Engineer: The target is the photosystem II reaction center Psb28 protein.

Target sequence: MTARIQLARGTDEQVDDVRVTRNKDGSISVATFSFFKPNCMVQGEAQGFQEITGLFLIDDEGEITCRNVSAKYANGTLVRVEAVHKMEGATEWERFLRFMERYAVTNGMDFNKA

Starting binder: MDTEKYIIIPLKDYKGKTYYLVIDKETGYEDYFDENGNEADFKENMKLYYYFRYGIDHDENEEFEFFLFRKKLKQ

Computed backbone of the complex, before any changes:
Amino acid sequence: MTARIQLARGTDEQVDDVRVTRNKDGSISVATFSFFKPNCMVQGEAQGFQEITGLFLIDDEGEITCRNVSAKYANGTLVRVEAVHKMEGATEWERFLRFMERYAVTNGMDFNKA
Amino acid sequence: MDTEKYIIIPLKDYKGKTYYLVIDKETGYEDYFDENGNEADFKENMKLYYYFRYGIDHDENEEFEFFLFRKKLKQ
Repeated sequence: MTARIQLARGTDEQVDDVRVTRNKDGSISVATFSFFKPNCMVQGEAQGFQEITGLFLIDDEGEITCRNVSAKYANGTLVRVEAVHKMEGATEWERFLRFMERYAVTNGMDFNKA
Repeated sequence: MDTEKYIIIPLKDYKGKTYYLVIDKETGYEDYFDENGNEADFKENMKLYYYFRYGIDHDENEEFEFFLFRKKLKQ
């Protein structure tokens, strides 16, 4: 039972932060995952590139998949990869939160809410 | 303020007001400061993040919940 996050299939990542905004009635929640120097992009000396196919949140309940992933560059150098996952309704939110709680415990992440 | 540990990027909103995005070089964490160098509180930090990253304006009349999970630094 291990919660994992991947950007390229088969390569586990350590997300640097996950920012969530959730409207008051809980009908829409948006999570933004930020990966500073993701493992899939740091491999290789001459060329550092790898195919990112999505955001995959994997635990023993299954997988949450998001395709809204983009690379951010500064001065021609990759700075980070970001993924935006939109959730509608309580079921998606509660499933996401269960995943994040598992992942945060396993990976020692700090949590803050306002 | 540029240091060995931080990247500091000046940003301007549509009205020309200056903010500073501070990126921790070790963690990649992004935090926002006002033009006077004061760190935005948690809620304002999240609003600025969404504004500058995605063009999302969290209307001052709307109530939102914000959550942040961050990787801990190991000493």

Analyst: Every structure and binding outcome here is a computer prediction rather than a measurement.

Engineer: If I introduce Y29S and F69L into the binder, does binding go down?

Analyst: Yes, predicted binding drops. S29 loses the tyrosine's contact with target D16. L69 keeps the backbone hydrogen bond to target V18 and still lies among M100, A104, M109 and F111. Leucine may fill that hydrophobic pocket less well, but either mutation could be responsible.

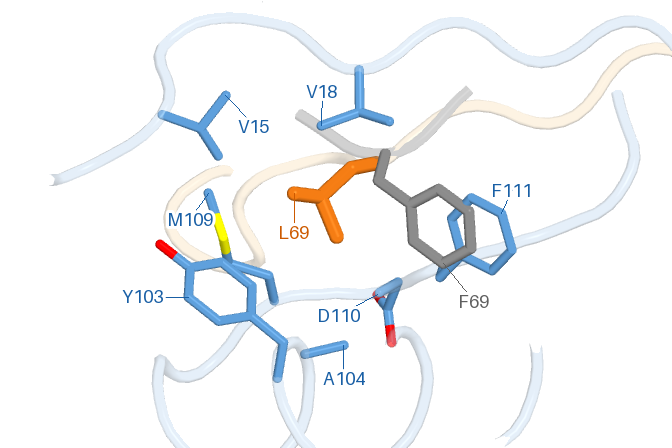
F69L near target V18, A104, M109 and F111, with the old side chain gray, the new one orange and target residues blue. Dashes in these pictures mark polar contacts in a single prediction; the text counts only contacts that most of the models share.

Engineer: What is your verdict on F67D with L68S: help, hindrance or neither?

Analyst: A predicted hindrance. In the parent, F67 rests against target V20, W93 and F111, and L68 against D17. The variant has no reliable pose, but a charge would plausibly be unwelcome among F67's hydrophobic neighbours.

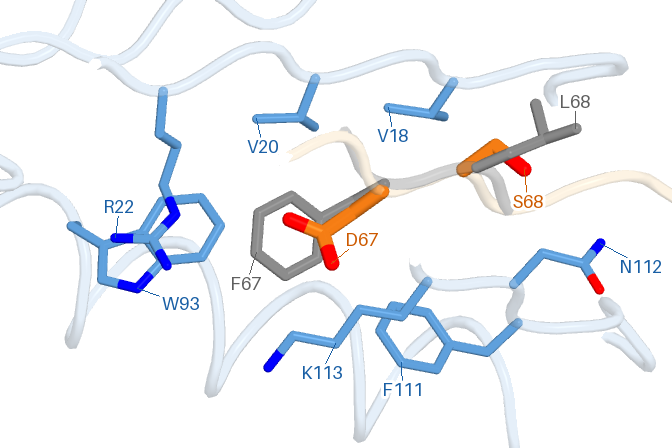
F67D and L68S with target V20, W93, F111 and N112.

Engineer: Rank K71R against the parent: which binds more strongly?

Analyst: Neither; they are predicted to be equivalent. Arginine preserves the salt bridge and backbone bond to target D16, and its added hydrogen bond to Q14 brings no evident benefit.

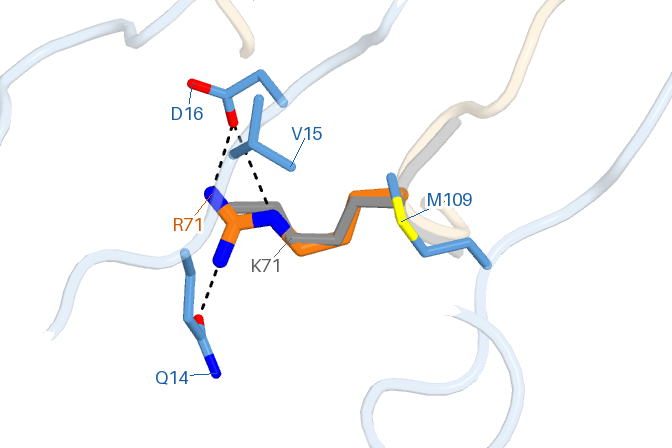
K71R beside target Q14 and D16.

Engineer: Does E65V with F66Y improve affinity?

Analyst: No, computed affinity is steady. V65 gives up salt bridges to target R22 and K113, while Y66 still lies against target T21. Both keep their backbone hydrogen bonds, which may matter more here than the side chains.

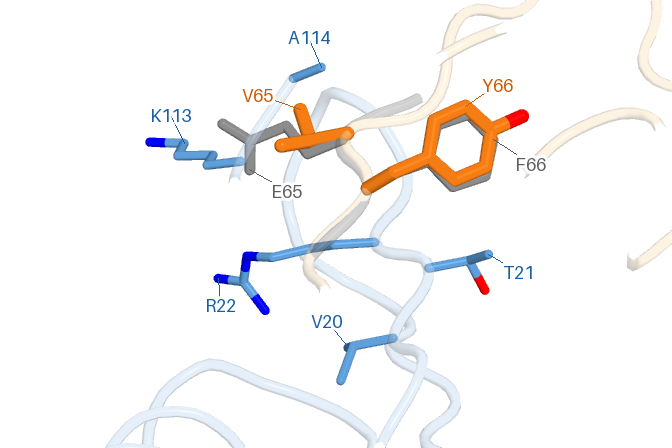
E65V and F66Y with target T21, R22, K113 and A114.

Engineer: Imagine the parent with only F42Y and Y49N changed. How would affinity compare?

Analyst: Predicted affinity is much lower. In the parent's helix, F42 touches target N112, K113 and A114, and Y49 leans on R19. Adding a hydroxyl or removing a ring could disturb that packing, but there is no dependable pose to check.

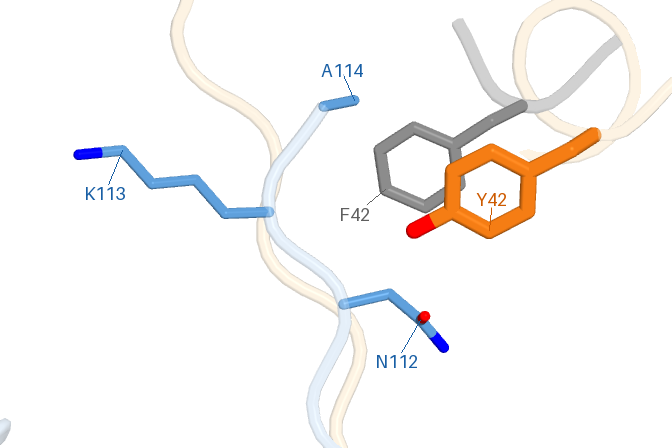
F42Y near target N112, K113 and A114.

Engineer: If I introduce R53E, does binding go down?

Analyst: No, it is predicted to hold steady. R53 pairs with target E82 but sits near the positive R80. E53 pairs with target K72 and R80 but sits near E82. Either charge meets both attraction and repulsion, which may explain the tie.

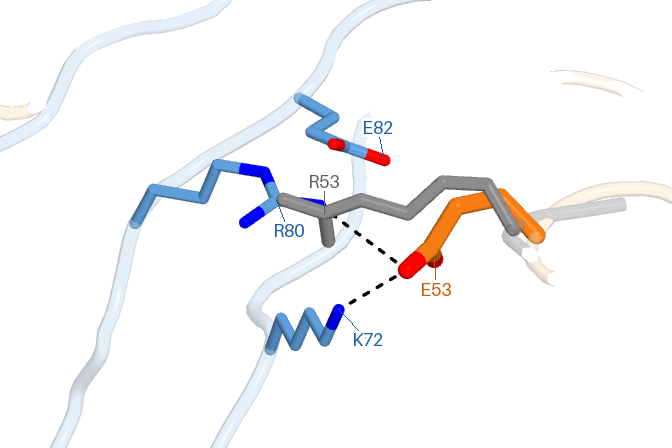
R53E among target K72, R80 and E82.

Engineer: Is Y49F with Y50F a help, a hindrance or neither?

Analyst: A help to predicted binding, and this variant becomes the parent. F49 keeps target R19 and adds T32. F50 loses the hydrogen bond to R19's backbone but lies across R19, V20 and T21. This strand surface seems to suit nonpolar rings, though neither mutation can take sole credit.

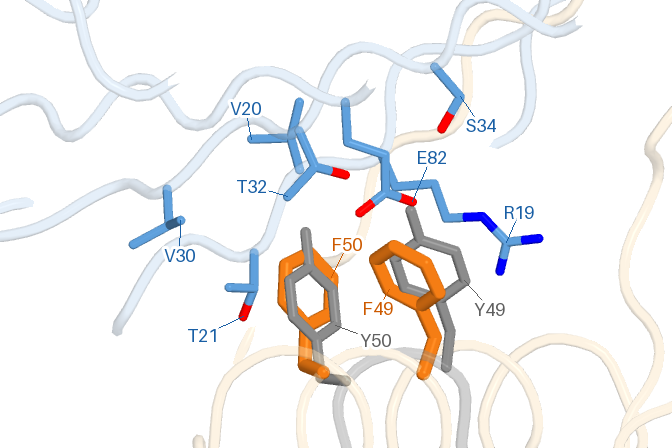
Y49F and Y50F with target R19, V20, T21 and T32.

Engineer: Which binds more strongly, R70L or the new parent?

Analyst: They look equivalent in the prediction. Leucine forfeits the salt bridge to target D17 but removes a like charge near R19, perhaps an even trade. The backbone bond to target D110 stays.

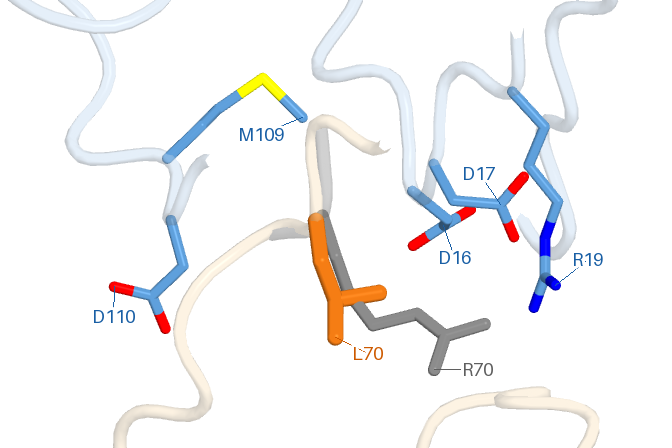
R70L near target D17, R19 and D110.

Engineer: Tell me whether Y54S with E63L improves affinity.

Analyst: No, modelled affinity is steady. S54 loses contact with target T32, V84 and E82. L63 loses the salt bridge to target K24 but retains the backbone bond. The contacts don't explain why these losses cost so little.

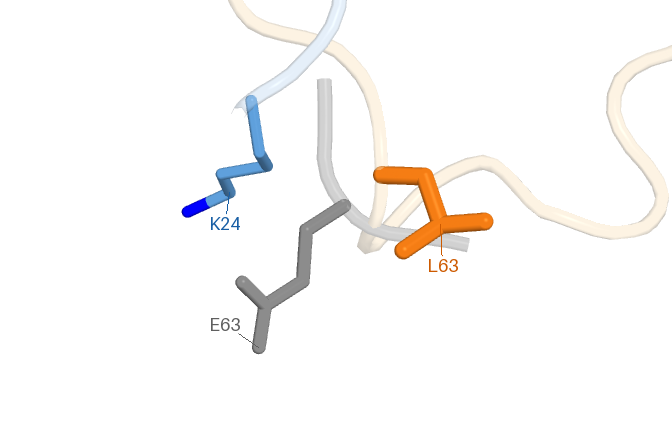
E63L beside target K24.

Engineer: Suppose only Y14K differs from the parent. How does affinity compare?

Analyst: It is expected to be roughly unchanged. Neither residue at this binder loop position makes lasting contact with the target.

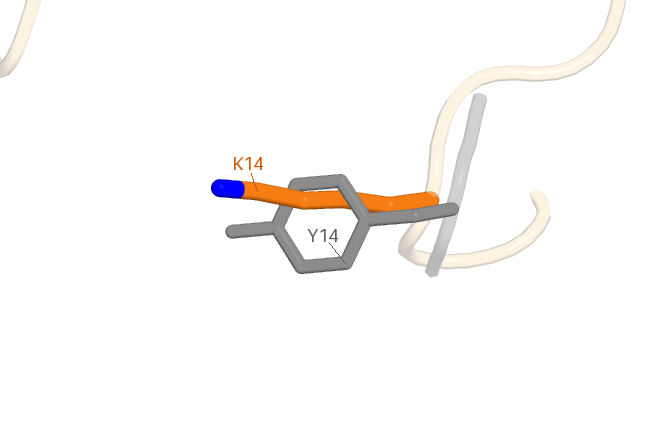
Y14K, with the old binder overlaid on the new pose and no target residue close enough to draw.

Engineer: If I combine F50Y, R53E and H58L, does binding go down?

Analyst: Yes, predicted binding falls sharply. Y50 regains its hydrogen bond to target R19 but loses packing against R19 and V20. E53 switches salt-bridge partners as before, and L58 loses histidine's hydrogen bond and packing with target T21. R53E alone is neutral in the earlier parent, so suspicion falls on the other two or the combination.

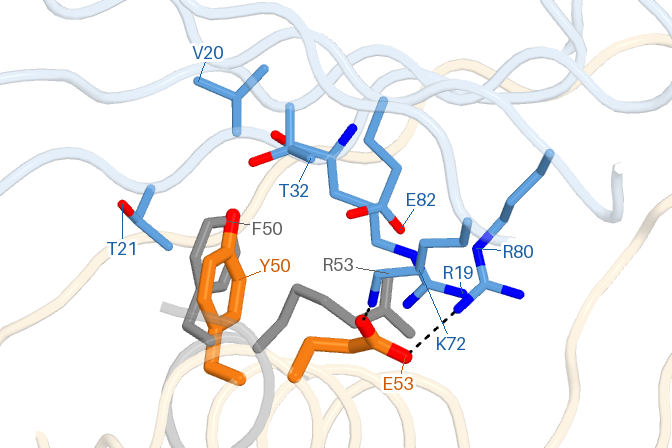
F50Y and R53E with target R19, V20, T21, K72, R80 and E82.

Engineer: Does K71L help, hinder or do neither?

Analyst: Neither, by the prediction. Leucine loses the salt bridge to target D16 but touches Q14 and D16 and keeps the backbone bond. A positive charge appears optional here.

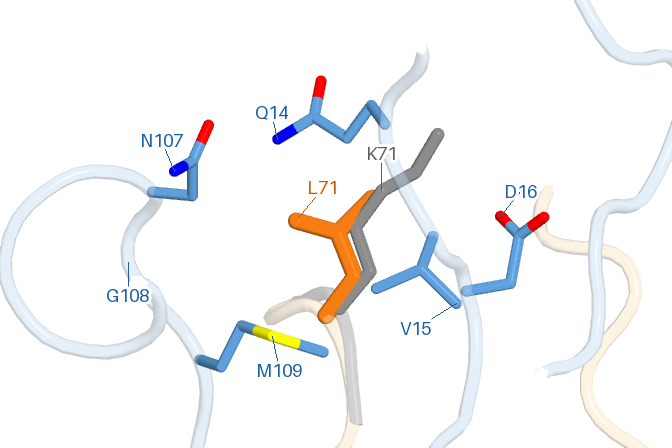
K71L near target Q14 and D16.

Engineer: How does the binder mutation K72R rank against the parent?

Analyst: Their computed binding is equivalent. Both residues touch target G108 and D110. Arginine adds hydrogen bonds to G108 and a salt bridge to D110, but such polar contacts may barely repay the cost of displacing water.

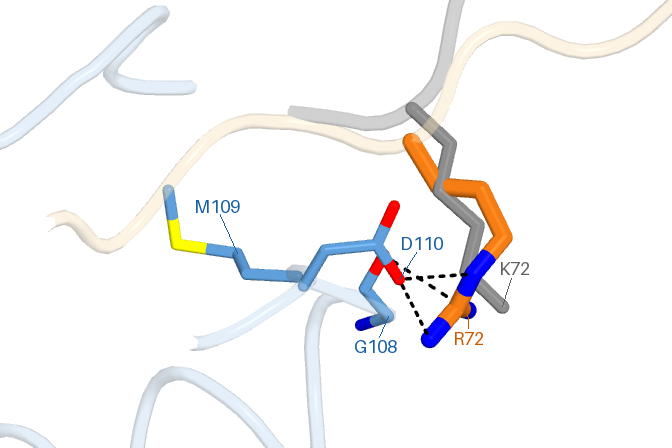
K72R beside target G108, M109 and D110.

Engineer: Does F50H together with K72R improve affinity?

Analyst: No, predicted affinity drops. R72 makes the same contacts as it does alone, which implicates F50H. The smaller, more polar histidine keeps target T21 but no longer covers R19 and V20.

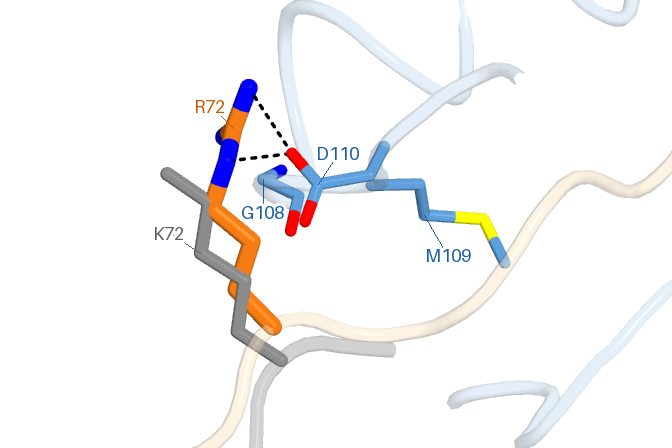
K72R in this variant, with target G108, M109 and D110.

Engineer: Imagine the parent carrying G28D, F49T and F67H. How would affinity compare?

Analyst: It is predicted to be far lower. In the parent, G28's backbone bonds to target R80, F49 covers R19 and T32, and F67 sits against V20, W93 and F111. All three become more polar, which may spoil the fit, but the variant's pose is too uncertain to assign blame.

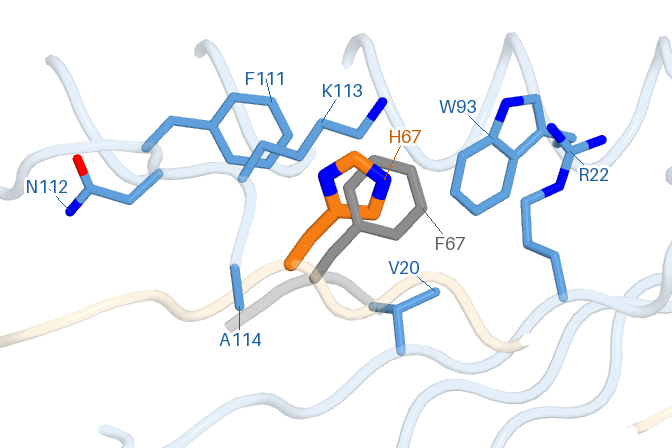
F67H among target V20, R22, W93 and F111.

Engineer: If I introduce F50I and K71E, does binding go down?

Analyst: Yes, modelled binding drops steeply, and no trustworthy pose emerges. Isoleucine may not span target R19, V20 and T21 as the ring does, and glutamate may repel D16, the lysine's partner. Either or both could matter.

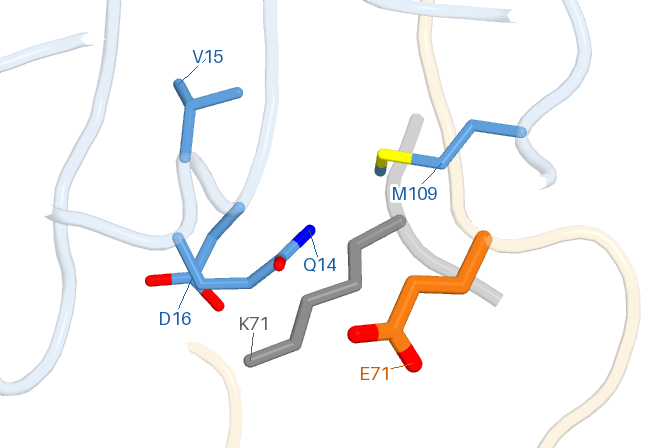
K71E near target Q14, V15 and D16.

Engineer: What is your verdict on F69W?

Analyst: A predicted help, and it is carried into the parent. Tryptophan keeps the backbone bond to target V18 and the contacts with M100, M109 and F111, while also reaching F96 and L97 in the target's helix. The larger ring probably fills the hydrophobic pocket better, consistent with the drop in the variant containing leucine.

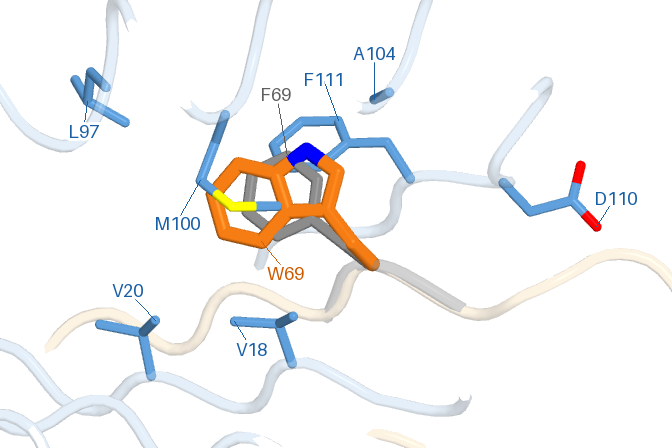
F69W among target V18, L97, M100 and F111.

Engineer: Rank the variant with N45L, F50H and Y54F against this parent.

Analyst: The parent is predicted to bind much more strongly. L45 loses a hydrogen bond to target R19, and H50 retains only T21. F54 loses the hydrogen bond to target E82 and the contact with V84, and just grazes T32. F50H is again a suspect, especially as an earlier variant tolerates losing Y54, but it is not isolated here.

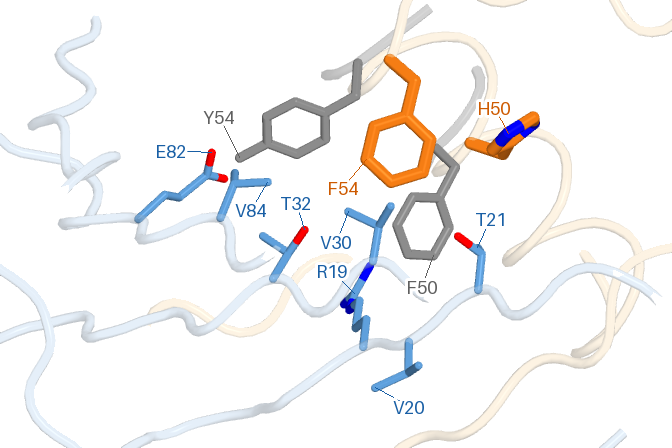
F50H and Y54F with target R19, T21, T32, E82 and V84.

Engineer: Do Y29F, F67Y and K71R together improve affinity?

Analyst: Yes, predicted affinity improves, and all three are kept. F29 settles against target D16, which Y29 only brushes in the parent. Y67 preserves the ring's contacts, including target V20, W93 and F111, and R71 maintains the salt bridge to D16. These small shifts don't clearly explain the gain or single out a mutation.

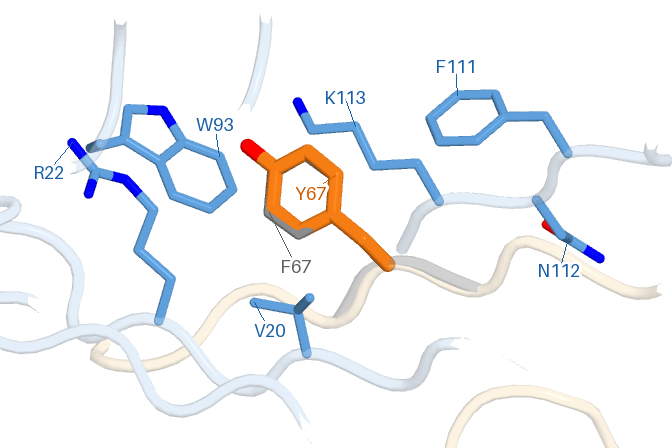
F67Y among target V20, R22, W93, F111 and K113.

Engineer: Which design is best overall?

Analyst: That variant, which carries Y29F, Y49F, Y50F, F67Y, F69W and K71R and is predicted to bind far better than the start.

Final binder: MDTEKYIIIPLKDYKGKTYYLVIDKETGFEDYFDENGNEADFKENMKLFFYFRYGIDHDENEEFEFYLWRRKLKQ

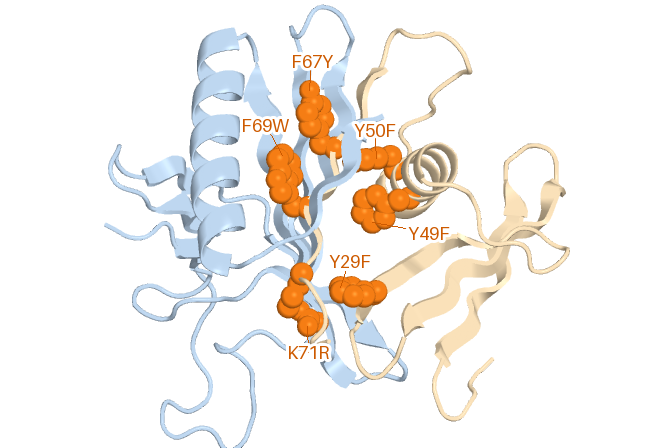
The final complex, with the target pale blue, the binder pale orange and side chains that differ from the start as orange spheres.

Engineer: What does this target want from a binder?

Analyst: The predictions favor an extended segment, binder residues 63 to 71, whose backbone pairs with target D16 to K24 on one side and D110 to A114 on the other. They favor large aromatics on it: tryptophan at 69, reaching target F96 and L97, and phenylalanine or tyrosine at 67, against W93 and F111. On the binder's helix, they favor phenylalanines at 49 and 50, covering target R19 to T21 and T32.

Variants with smaller or much more polar residues at those four positions all fare worse in the predictions, though always alongside other mutations. Avoid such substitutions, and be wary of losing binder H58 or placing an acid at 71, opposite target D16. Salt bridges at binder positions 53, 63, 65, 70, 71 and 72 can change with little computed effect, so backbone pairing and aromatic packing appear to come first.